User: The target is a Mycobacteriaceae monooxygenase: MSEPIVFINVFELAADKVDAFLAGWRKRAEFMAAQPGFVSFRIHRAVVPGARFQLVNVATWESIEALTTATGDDRFQAMIRDAAAEFDAIAYPAVYEVALEV

The starting design is an 83-residue minibinder: QSERDIRDELEARFKEIYAMYEQVMKALERRGGDDEAEEYRRLLRENFRELQEAMSTGDFEEALKLAAKFLKVLKALMGMFFL

Where do they meet?

Expert: The site spans target helices and strands, with hydrophobic residues such as F7, L67, I80 and P93 alongside charged R28 and D74. The binder engages it through R30 and R31 in helix 1, the end of helix 3, and terminal L83. All structures and outcomes here come from computer prediction, not measurement.

User: What does G79A/F82Q do in the first round?

Expert: It scores far below the start and is dropped. In helix 3, G79 sits close to target T71 and F76, while F82 rests against target R28, I80, A83, A84 and F87. The variant cannot be placed reliably, so crowding by alanine and loss of aromatic packing are only possible explanations.

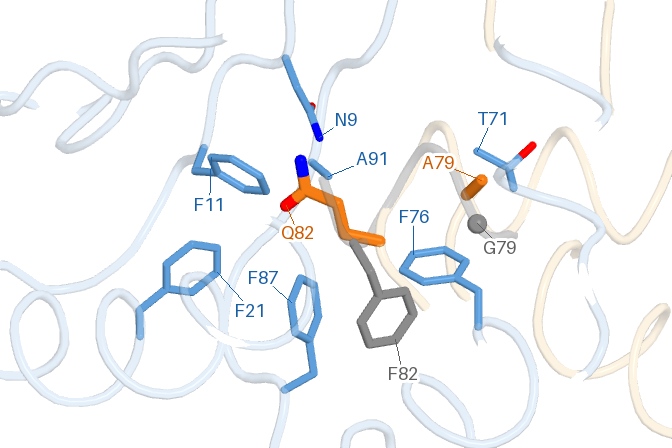
G79A/F82Q overlaid on the starting pose, with old side chains gray, new ones orange, and target residues including T71, F76 and F87 blue. Dashes in these pictures mark polar contacts in a single prediction; a bond that most other predictions lack is treated as absent in the text.

User: And Y40D/F81H?

Expert: It scores level with the start, which remains the current lead. Position 40, in helix 2, has no lasting target contact either way. In helix 3, histidine keeps F81's packing against target A91 and P93, suggesting another ring can serve, though a backbone hydrogen bond to target N9 disappears.

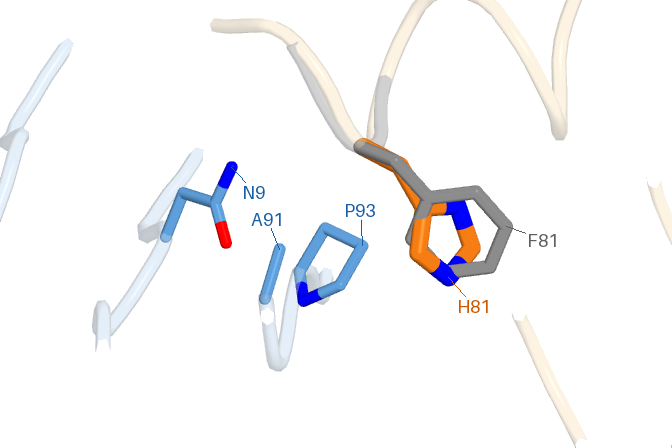
F81H beside target N9, A91 and P93.

User: What about R31L/A76R?

Expert: The result is essentially unchanged, and neither edit is kept. Leucine touches target Y92 as R31 does. In helix 3, R76 still meets target T68 and adds a salt bridge to target E65 and a backbone hydrogen bond to target T71. Binder M78 and M80 lose packing, perhaps offsetting those gains.

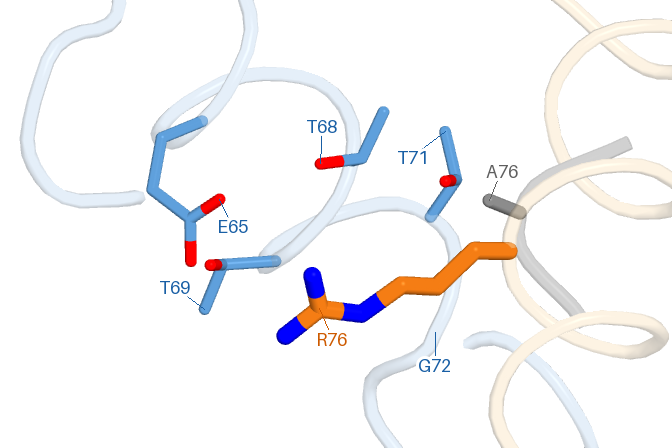
A76R with target E65, T68 and T71.

User: How does A76L/M78Y fare?

Expert: It outperforms the start in silico and becomes the current lead. Leucine shifts position 76's contact from target T68 to L67, a plausible hydrophobic match. Tyrosine keeps position 78 against target I80, while binder M80 trades target L67 for A94. Either edit could be responsible.

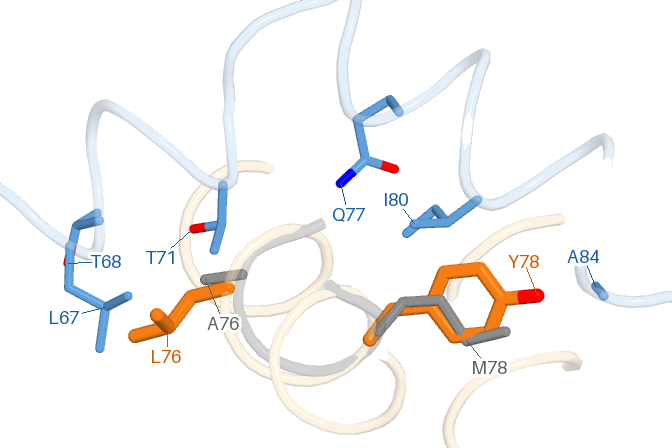
A76L/M78Y near target L67, T68 and I80.

User: What happens with R31H/L76I?

Expert: It scores far below the current lead. H31 stays against target Y92 and adds a hydrogen bond to target A91's backbone. Isoleucine meets target T68 instead of L67, and binder K75 loses contact with target G72. Branching close to the backbone may fit this helical position poorly.

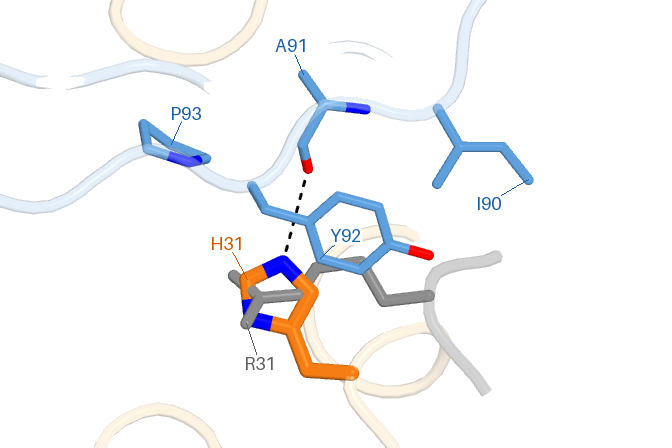
R31H beside target A91 and Y92.

User: And R30W/L76I?

Expert: This also underperforms heavily in silico. Tryptophan replaces R30's hydrogen bond to target A89's backbone with packing against target I90, and position 76 again shifts from target L67 to T68. The repetition casts suspicion on L76I, although neither round isolates it.

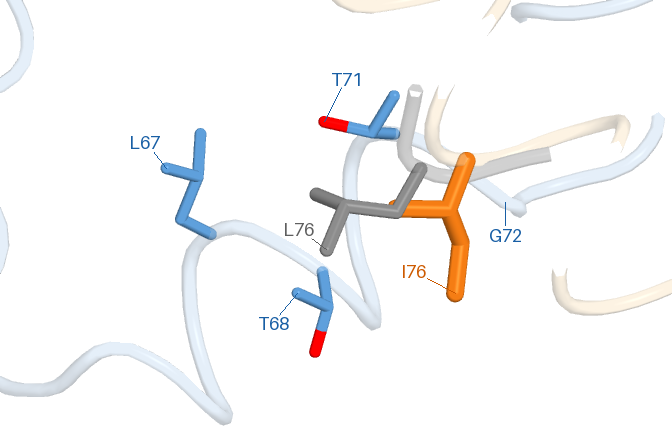
L76I with target L67 and T68.

User: What comes of F82Y/L83F?

Expert: It scores below the current lead. Tyrosine retains most of F82's contacts but loses target A83. At the binder's tip, phenylalanine keeps target F7 and M32 while exchanging target F41 and F76 for W25, A29, A59 and W61. The bulkier pair may fit less comfortably despite its new contacts.

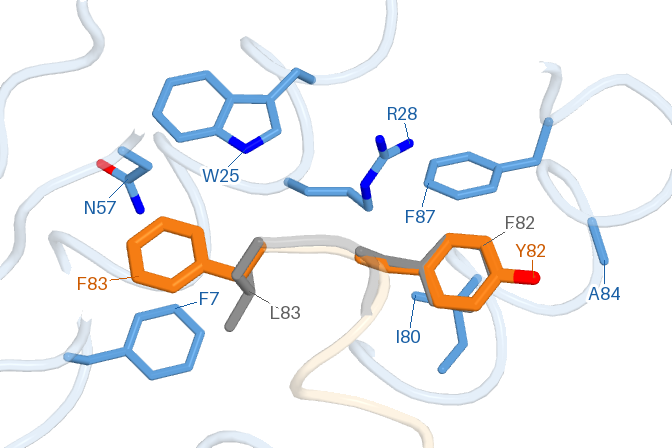
F82Y/L83F among target F7, W25, R28 and F87.

User: How about R31M/E36N?

Expert: This pair scores above the current lead and replaces it. Methionine keeps target Y92 and also reaches target P93, a surface that may suit a flexible nonpolar chain. Position 36, in helix 2, only grazes target P93 and A94 before and after. Binder Y40 gains a hydrogen bond to target P93's backbone, and binder R30 regains target I90. The edits share the credit.

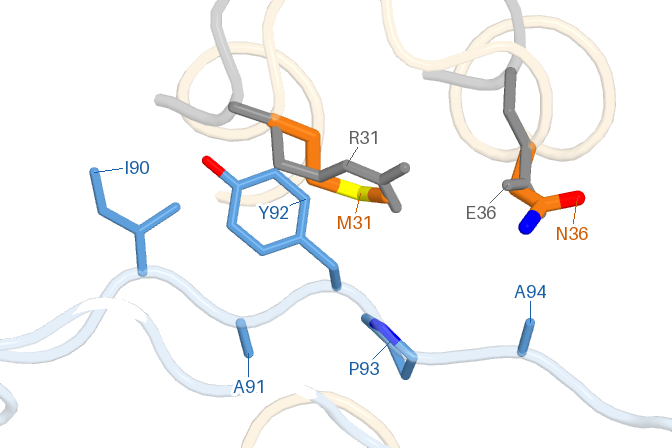
R31M/E36N near target Y92, P93 and A94.

User: What does D34F/F81H give?

Expert: It underperforms the new lead in silico. Loop residue 34 goes from brushing target Y92 to resting against it, and H81 retains target A91 and P93. However, binder R30 and Y40 lose their hydrogen bonds to the target backbone. The earlier tie involving F81H points toward D34F, but the surrounding sequence now differs.

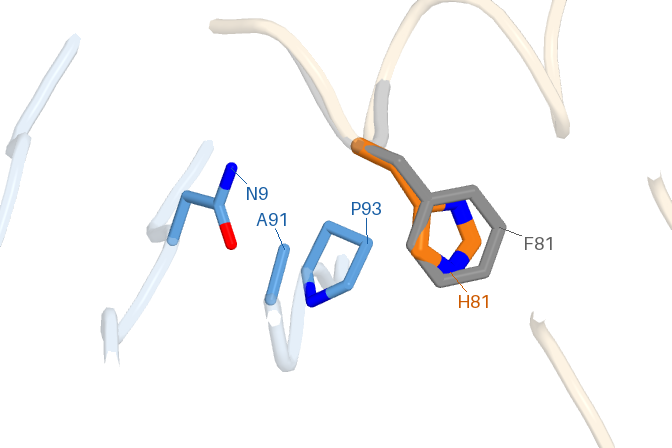
F81H with target N9, A91 and P93.

User: And A63T/K75R?

Expert: It roughly ties the current lead, which stays. Both positions lie in helix 3, where 63 has no consistent target contact either way. Arginine preserves K75's salt bridge to target D74 and its contacts with target Q77. An added hydrogen bond to target G72's backbone brings no evident benefit.

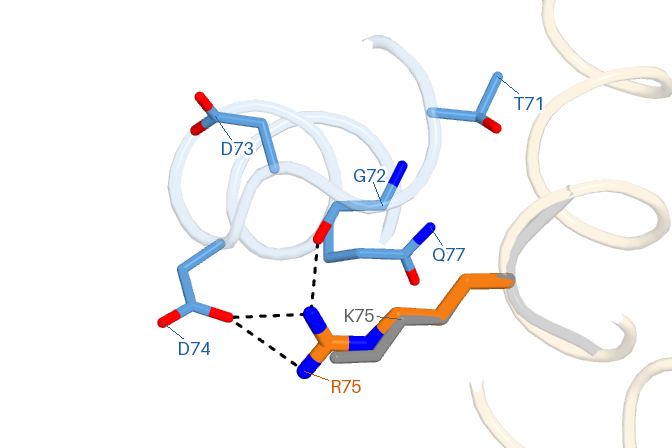
K75R beside target G72, D74 and Q77.

User: Where does M80Y/F81V land?

Expert: Far below the current lead. In helix 3, tyrosine keeps M80's contacts and adds target L67 and V95. Valine leaves target A91 and P93 for F87, while binder M31 loses target Y92 and binder Y40 loses its hydrogen bond. Removing the ring at 81 may unsettle this patch, though extra bulk at 80 could also contribute.

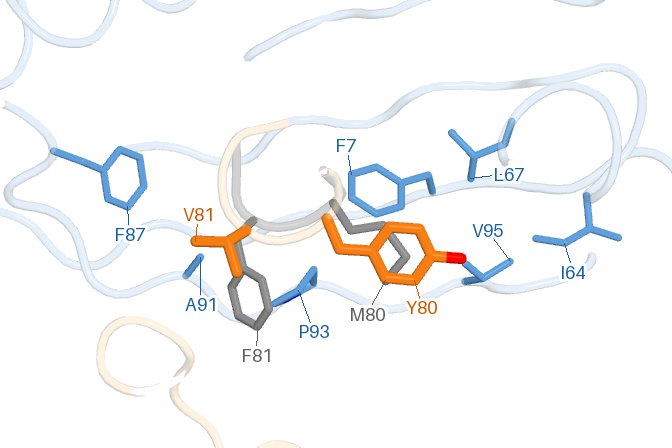
M80Y/F81V among target L67, F87, A91 and P93.

User: What about L76D/F81G?

Expert: It underperforms by a wide margin in silico. Aspartate meets target T68 instead of L67. Glycine makes a backbone hydrogen bond to target N9 but has no side chain to cover target A91 and P93. Both edits remove hydrophobic packing, a likely cause.

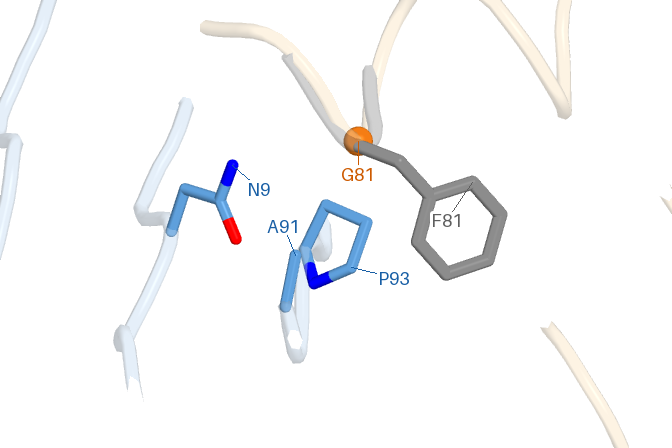
F81G near target N9, A91 and P93.

User: How does L76Y/F82Q do?

Expert: It scores far below the current lead. Tyrosine keeps target L67 and adds target I64 and T68. Glutamine retains the backbone hydrogen bond to target R28, but F82's broad packing shrinks to target I80 alone. A polar amide probably suits this largely nonpolar pocket poorly, although Y76 may share the blame.

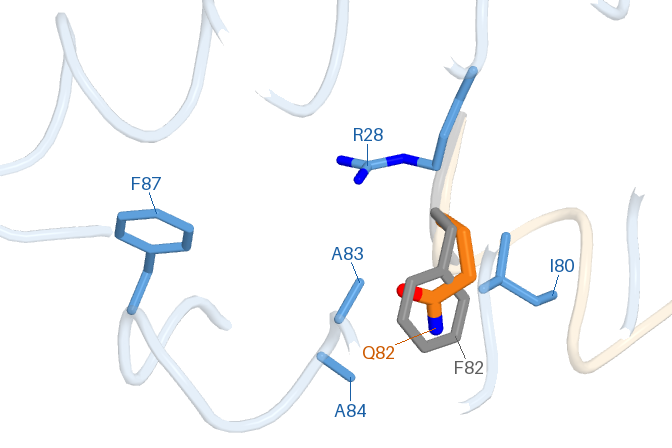
F82Q with target R28, I80 and F87.

User: And M20F/F81Y?

Expert: It scores about even, so the current lead stands. Position 20, in helix 1, only skims target Q77 with either residue. Tyrosine preserves the packing against target A91 and P93, again suggesting tolerance for rings at 81, while binder R30 and M31 rearrange their contacts.

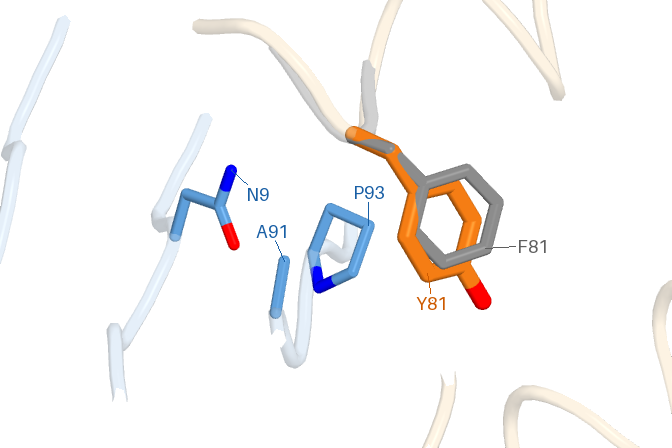
F81Y beside target N9, A91 and P93.

User: What follows from K72Y/G79E?

Expert: It underperforms sharply in silico. In the current lead's helix 3, K72 lightly touches target T68, and G79 lies close to target T71, F76 and I80. No dependable pose emerges for the variant. Both rounds that replace G79 end this way, hinting at little room for a side chain, but each includes another edit.

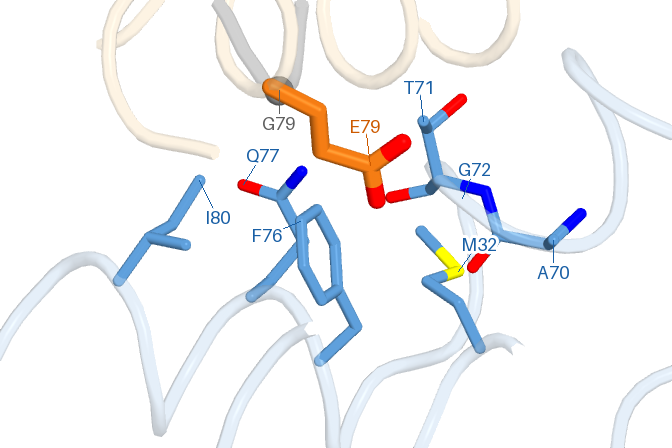
G79E overlaid on the current lead's pose, near target T71, F76 and I80.

User: What about K75M/F82H?

Expert: The pair scores far below the current lead. Methionine keeps target G72 and Q77 but cannot form K75's salt bridge to target D74. Histidine keeps target I80 and F87 and the backbone hydrogen bond, yet loses packing against target R28, A83 and A84. Lost charge, a smaller polar ring, or both may be responsible.

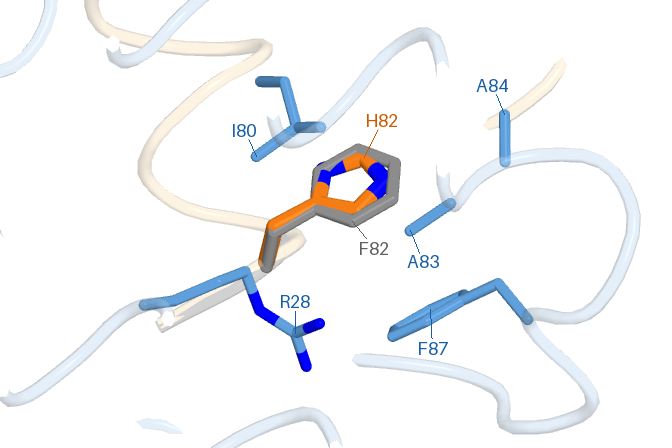
F82H among target R28, I80, A83, A84 and F87.

User: Which design comes out best overall?

Expert: The one carrying R31M/E36N/A76L/M78Y, which scores far above the start and has a confidently predicted interface: QSERDIRDELEARFKEIYAMYEQVMKALERMGGDDNAEEYRRLLRENFRELQEAMSTGDFEEALKLAAKFLKVLKLLYGMFFL

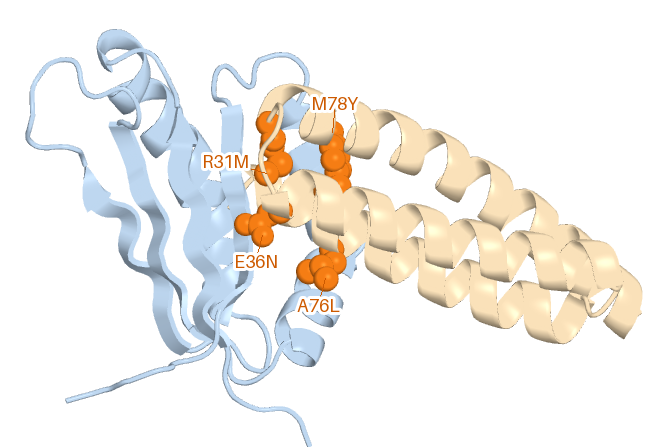
The final complex, with the target pale blue, the binder pale orange, and the R31M/E36N/A76L/M78Y side chains as orange spheres.

User: So what does this target want from a binder?

Expert: The predictions favor a closely fitted hydrophobic C-terminal segment. Binder L76 meets target L67, Y78 meets target I80, and M80 meets target F7 and P93. Position 81 appears to need a ring over target A91 and P93. Phenylalanine is favored at 82, among target R28, I80 and F87, and leucine at 83, against target F7, M32, F41 and F76. Backbone hydrogen bonds link this segment to target N9, W25, R28 and N57.

Around that core, they favor a positive charge at 75 facing target D74, methionine at 31 over target Y92 and P93, and hydrogen bonds from binder R30 and Y40 to the target backbone.

They argue against replacing G79, putting isoleucine or aspartate at 76, shrinking 81 to valine or glycine, making 82 more polar, or enlarging 82 and 83 together. Because the edits come in pairs, each single-position preference remains an inference.